# Designing a minibinder for DNA polymerase III subunit chi

The target is DNA polymerase III subunit chi from Leeia: MTQVDFYSPVADKLGFALRLCQKAHTRQWRVLFWFDDVVALQHCSHQLWTRQPTSFVAHSRVDELAAADSPLLLAYAGLSPDGDLPHYDVLVNFSQDTPLPFARFARLVEMVGEDEADQLRCRTRFRYYREHGYPLQHHVLGSDA

The starting minibinder is: SDEEEYEELMRQFHDLLKENPPGEPMSPEAKRELFRLVRKIIKKLRKIYGNSSNSEDRRYLRVIVSALLSELRENGIDPDSIESQ

Folding the sequences together gives this model.
Amino acid sequence: MTQVDFYSPVADKLGFALRLCQKAHTRQWRVLFWFDDVVALQHCSHQLWTRQPTSFVAHSRVDELAAADSPLLLAYAGLSPDGDLPHYDVLVNFSQDTPLPFARFARLVEMVGEDEADQLRCRTRFRYYREHGYPLQHHVLGSDA
Amino acid sequence: SDEEEYEELMRQFHDLLKENPPGEPMSPEAKRELFRLVRKIIKKLRKIYGNSSNSEDRRYLRVIVSALLSELRENGIDPDSIESQ
Repeated sequence: MTQVDFYSPVADKLGFALRLCQKAHTRQWRVLFWFDDVVALQHCSHQLWTRQPTSFVAHSRVDELAAADSPLLLAYAGLSPDGDLPHYDVLVNFSQDTPLPFARFARLVEMVGEDEADQLRCRTRFRYYREHGYPLQHHVLGSDA
Repeated sequence: SDEEEYEELMRQFHDLLKENPPGEPMSPEAKRELFRLVRKIIKKLRKIYGNSSNSEDRRYLRVIVSALLSELRENGIDPDSIESQ
């Protein structure tokens, strides 16, 4: 049954998620980032290229040939049809909703941002997971997380 | 060195992407520069990593090449001449 982990507060969601990717990689676990739509996915991909001037954060969309080789996958509902995903290790939620495939994953990571609307949405999803009996943990981060 | 040349090309690629935010079409000049940079970067990556005995280096090469070609496709640029190499 999916283990759900909430992290709060997260000021830089991409930075936090990339540190999680680094830790997951040492355990040979693959990570998938879940987005609301293609626009959100494209903004993340652009940031992955531009975050560090001369380095590449290895990533693929789930529909690319290199998806099977990639430690970090990017997806949203329109890109991830009802077929199988390359893995079901760790899912990181960048969307505003419960990710459609989340229950197939070993772990779901939820990040609670600093804005009020995101906090309200996260509280609603937290109640959903708790009421449906998922293993659930809430991790309170330091001020520089 | 090949690594220094790669880093300079990646810096130029990084700057080009920062100047061309997602969701906005690239000018014809920016598309030509993107193609030029991606071609040179892939050529350099294959020189640096292409004969590595380390399977992780070869996996990295496959992923970064795929991602660079995906940037061309997202901007309406046919990568076929690069993929055949």

Every structure and binding outcome here comes from prediction, not measurement.

## 1. Position 71

What is the likely effect of E to A at position 71? Likely no real change in predicted binding. In the parent, meaning the best design so far, the binder's E71 hydrogen-bonds to the target's W49 and rests against it. Alanine makes no lasting contact, so that bond appears dispensable. The parent stays.

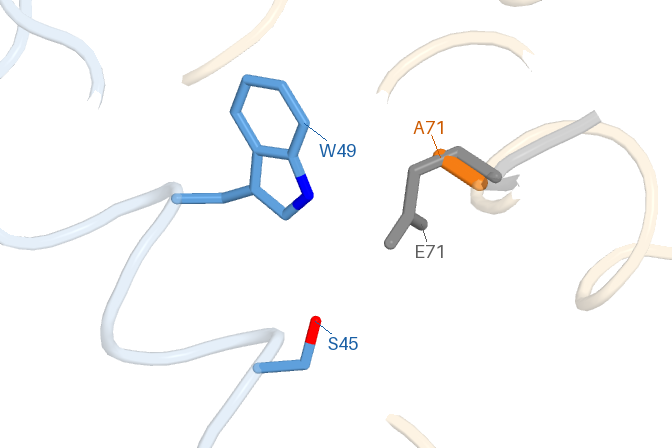
E to A at position 71 near the target's S45 and W49, with the old side chain gray, the new one orange and target residues blue. In every panel, a dashed line is a polar contact in that particular model; only those that persist from model to model count as bonds in the text.

## 2. Position 63

Is it true that V to L at position 63 leaves binding unaffected? No, predicted binding drops. The binder's V63, on helix 3, nestles against the target's F56, A58, D69 and S70. Leucine keeps only D69 and S70, suggesting that the longer side chain fits this spot poorly. The substitution is discarded.

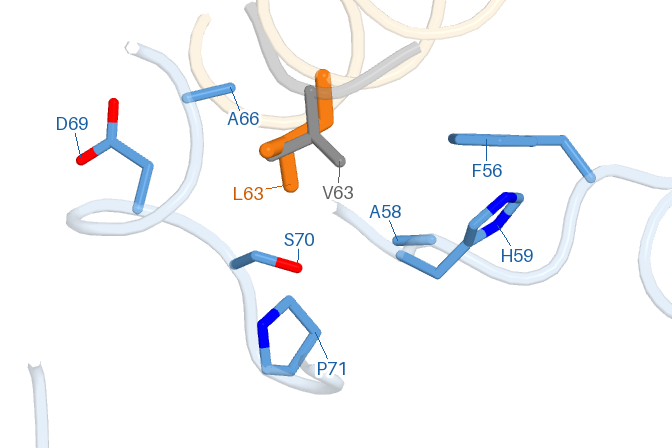
V to L at position 63, with the target's F56, A58, D69 and S70.

## 3. Position 60

Would skipping Y to F at position 60 mean missing a better binder? No, the mutant is predicted to bind about the same. Either ring lies against the target's F56, so the tyrosine hydroxyl seems to add little. The parent keeps Y60.

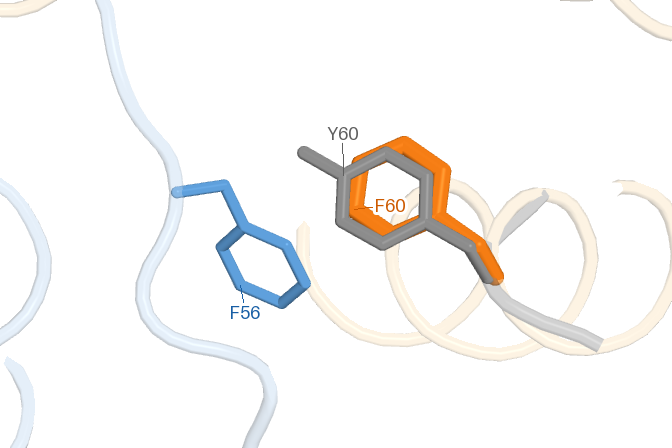
Y to F at position 60, beside the target's F56.

## 4. Position 70

Would S to T at position 70 make the binder hold the target any differently? Yes, more strongly, in the prediction. The binder's serine hydrogen-bonds to the target's E64. Threonine keeps that bond and also presses against the target's R61 and E64, probably thanks to its extra methyl group. On helix 1, the binder's H14 gains a bond to the target's Q52 backbone and a contact with T54. This mutant becomes the parent.

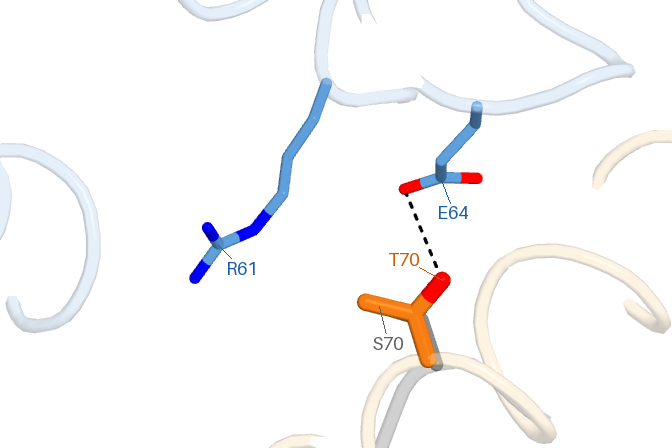
S to T at position 70, with the target's R61 and E64.

## 5. Positions 22, 64 and 71

Is there any penalty from P to T at position 22, I to Y at position 64 and E to W at position 71? Yes, a large predicted penalty, and the mutant cannot be placed reliably on the target. In the parent, P22 meets the target's Q42, H43 and H46, I64 meets F56, and E71 meets W49. Two bulky rings could crowd the interface, and losing proline could loosen its loop, but no substitution can be singled out. All are discarded.

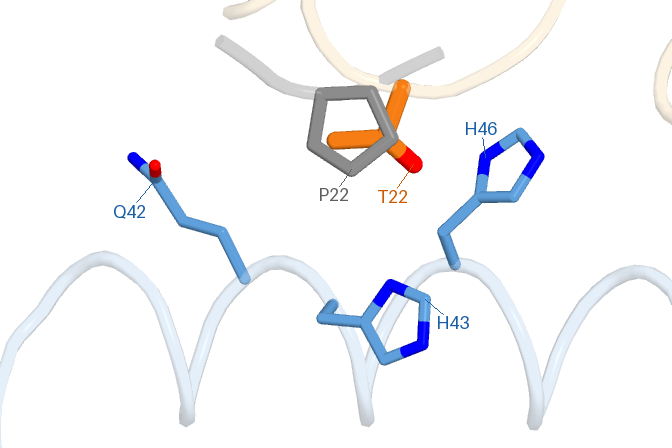
P to T at position 22, with the target's Q42, H43 and H46.

## 6. Positions 41, 66 and 71

Are I to L at position 41, S to N at position 66 and E to V at position 71 harmful or helpful together? Neither, by the prediction. Neither residue at binder position 41 steadily touches the target. N66 trades serine's bond to the target's E64 for contact with its A66, while V71 leans on W49 without a hydrogen bond. Those polar links again look optional, and the parent stays.

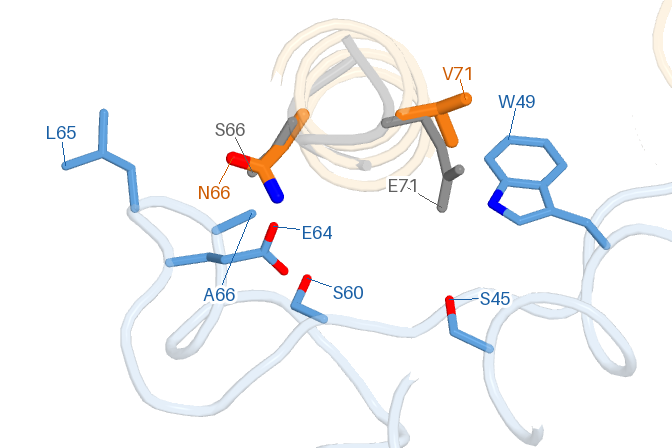
S to N at position 66 and E to V at position 71, with the target's W49, E64 and A66.

## 7. Position 64

What is the likely effect of I to V at position 64? Likely a large loss in predicted binding. Both side chains touch the target's F56, so the contacts do not explain a drop this size. The parent keeps I64.

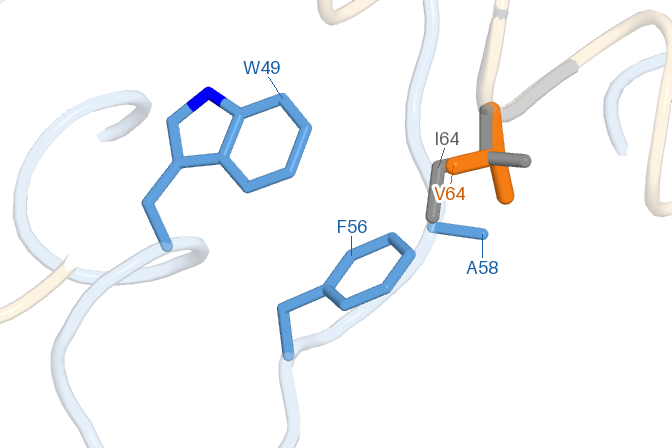
I to V at position 64, with the target's W49, F56 and A58.

## 8. Positions 10, 17 and 64

Is it true that M to Q at position 10, L to M at position 17 and I to V at position 64 leave binding unaffected? No, predicted binding rises, and this mutant becomes the parent.

Where M10 only rests on the target's T54, glutamine also bonds to that residue's backbone and reaches F56. An amide suits a loop with backbone groups available for pairing. M17 keeps leucine's backbone bond to the target's H46 and its contact with W49, and now lies against H46 too. V64 touches the target's A58 as well as F56.

Elsewhere, the binder's Y6 and F13 reach F56, and its R11 bonds backbone to backbone with the target's P53, while H14 lets go of W49 and Q52. Helix 1 may be settling differently. The gain belongs to the combination: the same valine alone is predicted to be costly, so its effect evidently depends on context.

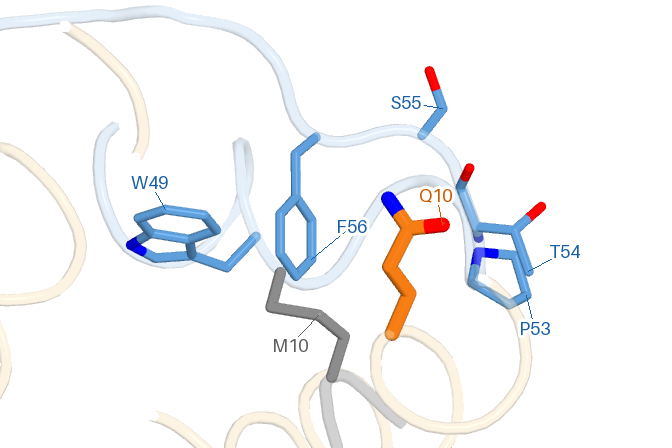
M to Q at position 10, with the target's P53, T54 and F56.

## 9. Positions 14, 71 and 80

Would passing over H to R at position 14, E to V at position 71 and D to S at position 80 mean missing a better binder? No, predicted binding is about the same. R14 still lies on the target's T50 and P53, but its hydrogen bond moves from the T50 backbone to that of P53. V71 touches W49 without bonding, and position 80 makes no steady contact. The binder's Y60 gains a bond to the F56 backbone, perhaps offsetting contacts that E7, Q10 and R11 lose with P53 and T54. The parent stays.

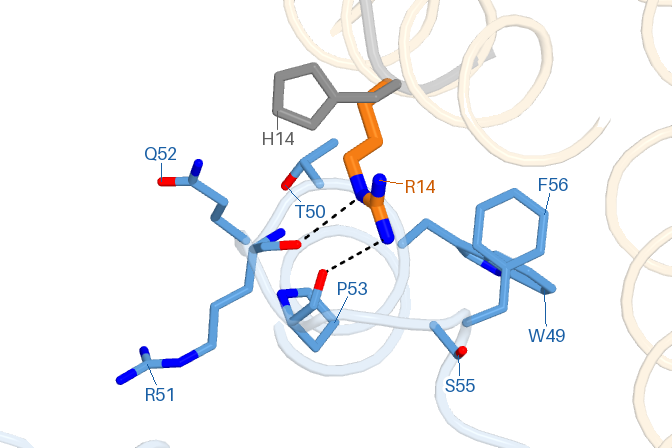
H to R at position 14, with the target's T50, Q52 and P53.

## 10. Positions 14, 66 and 67

Would H to R at position 14, S to N at position 66 and A to G at position 67 change binding? Essentially not, in the prediction. R14 bonds to the target's Q52 and P53 backbones in place of T50, and N66 bonds to the target's E64. However, glycine only grazes W49, where alanine's methyl sits firmly, and helix 1 again loses contacts with P53 and T54. Gains and losses may cancel, and the parent stays.

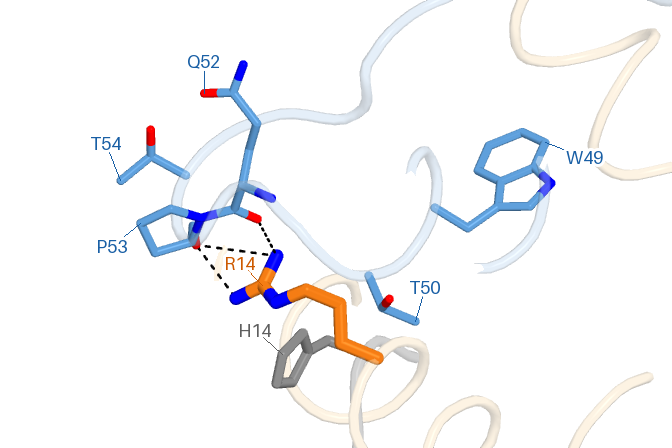
H to R at position 14, with the target's T50, Q52, P53 and T54.

## 11. Positions 13, 22 and 59

Is there any penalty from F to K at position 13, P to G at position 22 and R to E at position 59? Yes, a large predicted one, with no trustworthy bound structure. The parent's F13 lies against the target's W49 and F56, an oily patch ill suited to charged lysine. P22 meets the target's H43 and H46, and glycine would make that loop more flexible. R59 sits near the target's positive R30 but touches its negative D69, which glutamate could repel. Any of these might contribute, and none is kept.

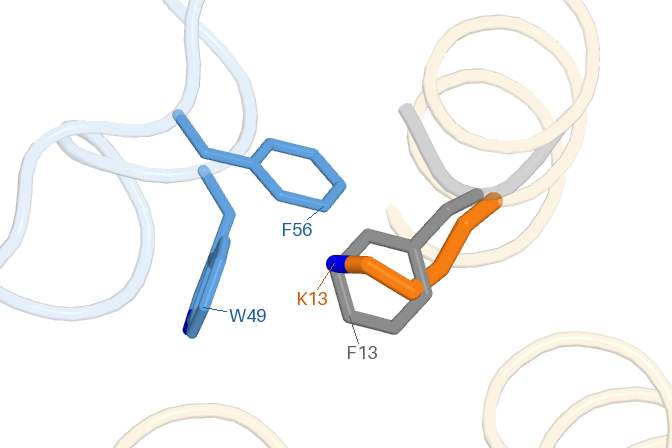
F to K at position 13, laid onto the parent's pose beside the target's W49 and F56.

## 12. Positions 7, 14 and 84

Are E to K at position 7, H to R at position 14 and S to A at position 84 harmful or helpful? Neither, according to the prediction. K7 rests on the target's T54 just as glutamate does, suggesting that charge matters little there. R14 reproduces histidine's contacts with T50 and P53, including the backbone bond, and position 84 has no steady partner. The parent stays.

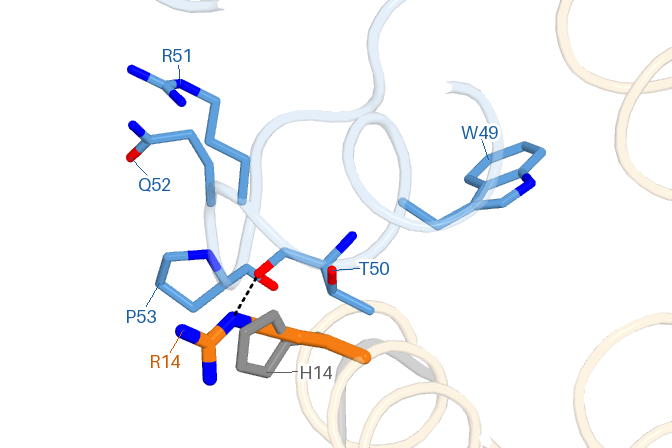
H to R at position 14, with the target's W49, T50 and P53.

## 13. Position 18

What is the likely effect of K to L at position 18? Likely no real change in predicted binding. Both residues touch the target's T50, a contact that apparently needs no positive charge. The parent keeps K18.

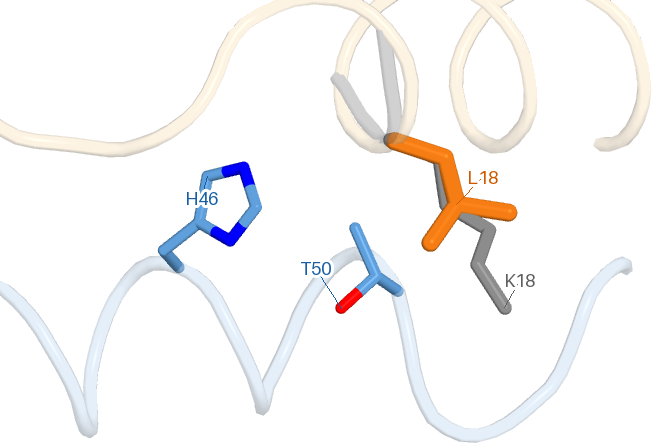
K to L at position 18, with the target's H46 and T50.

## 14. Position 63

Is it true that V to H at position 63 leaves binding unaffected? No, predicted binding falls sharply. Histidine bonds to the target's D69, keeps S70 and reaches P71, but abandons the target's A58 and H59. The binder's M17 also loses its side contact with H46, and R59 leaves D69. As with leucine, a larger residue seems unable to sit where valine does, and a new hydrogen bond does not compensate. V63 stays.

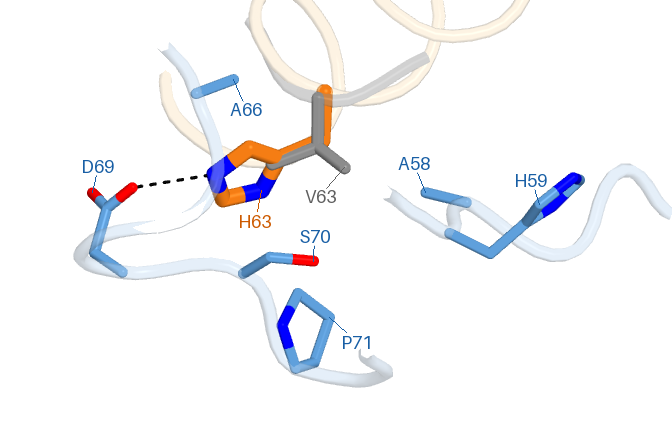
V to H at position 63, with the target's A58, H59, D69, S70 and P71.

## 15. Position 14

Would leaving out H to R at position 14, on its own, mean missing a better binder? No, it is predicted to bind about the same. Arginine covers the target's T50 and P53 without histidine's backbone bond, while the binder's R11 and P22 pick up contacts with P53 and Q42, respectively. No particular hydrogen bond seems required of position 14. The parent keeps H14.

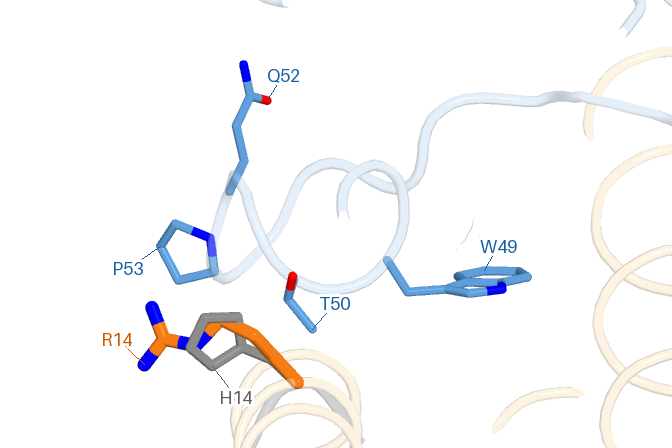
H to R at position 14, with the target's T50 and P53.

## 16. Positions 14, 67 and 77

Would H to R at position 14, A to G at position 67 and I to V at position 77 alter binding? Essentially not, as modelled. R14 bonds to the target's Q52 and P53 backbones, G67 merely brushes W49, and position 77 makes no lasting contact. The binder's Y60 and L68 gain contacts around F56, while Q10 and R11 lose some at P53 and T54. The interface seems to redistribute its contacts, and the parent stays.

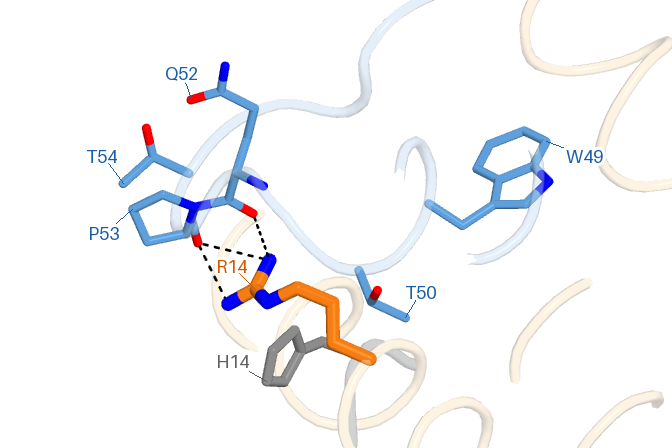
H to R at position 14, with the target's T50, Q52, P53 and T54.

## 17. Positions 18, 59 and 66

Is there any penalty from K to R at position 18, R to K at position 59 and S to L at position 66? Yes, predicted binding declines. R18 still touches the target's T50, and K59 keeps D69 without the close approach to R30. L66 presses on the target's L65 and A66, where serine only skims A66. Yet the binder's Q10 loses its bond to the T54 backbone, and M17 leaves W49. Those distant losses may explain the decline, though the responsible substitution is unclear. None is kept.

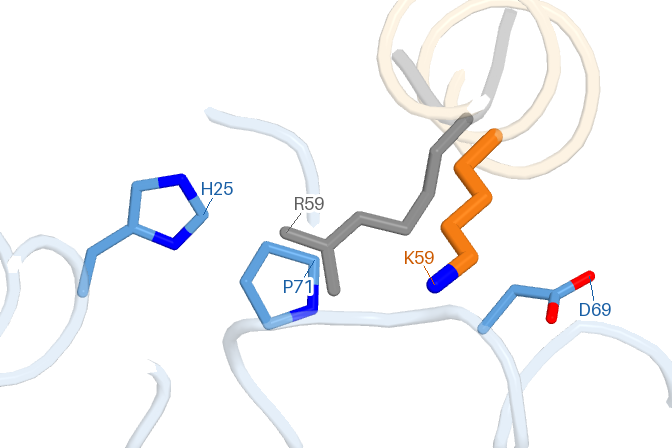
R to K at position 59, with the target's H25, D69 and P71.

## 18. Position 66

Is S to N at position 66 harmful or helpful by itself? Neither, the prediction suggests. Asparagine bonds to the target's E64 and sits more firmly on its A66 than serine does. An added hydrogen bond may gain little if it only replaces bonds to water. The parent stays.

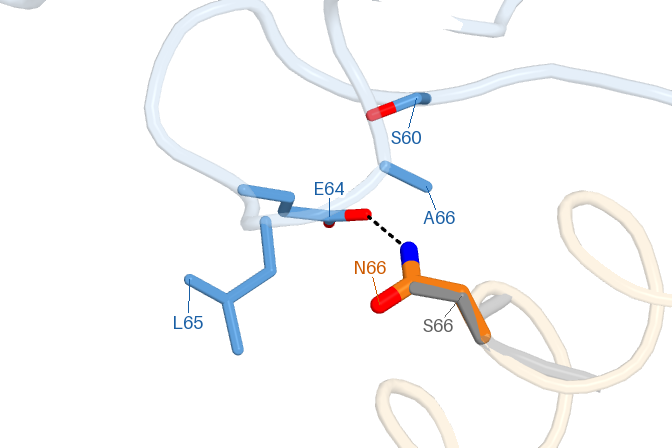
S to N at position 66, with the target's E64 and A66.

## What this target wants

The best design is mutant 8, which carries Q10, M17, V64 and T70. It has a confidently modelled interface and is predicted to bind far better than the start.

Its sequence is: SDEEEYEELQRQFHDLMKENPPGEPMSPEAKRELFRLVRKIIKKLRKIYGNSSNSEDRRYLRVVVSALLTELRENGIDPDSIESQ

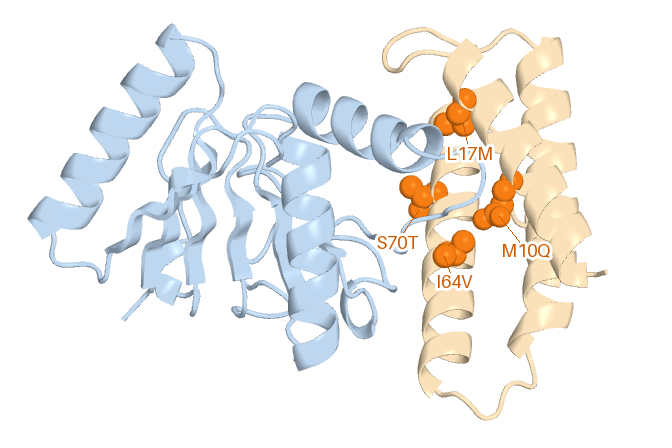
The whole final complex, with the target pale blue, the binder pale orange and side chains that differ from the start as orange spheres.

The predictions favor covering the target's W49 and F56 with nonpolar side chains, supplied here chiefly by the binder's F13, M17, V64, A67 and L68. They favor compact valine at binder position 63, and threonine at position 70 to bond with and rest against the target's E64. Q10, which bonds to the target's T54 backbone, is favored as a set with M17 and V64. The binder's R62 and E74 form salt bridges with the target's D69 and R61, respectively, though their importance is untested.

Binder positions 14, 18, 60 and 71 tolerate the single substitutions tried, as position 66 tolerates asparagine. The predictions disfavor larger residues at position 63, and valine at position 64 without its accompanying substitutions. They also urge caution with bulky rings at positions 64 and 71, a charge at 13, a charge reversal at 59 and loss of P22, although these are tested only in combination. Overall, they reward a close fit more consistently than extra hydrogen bonds.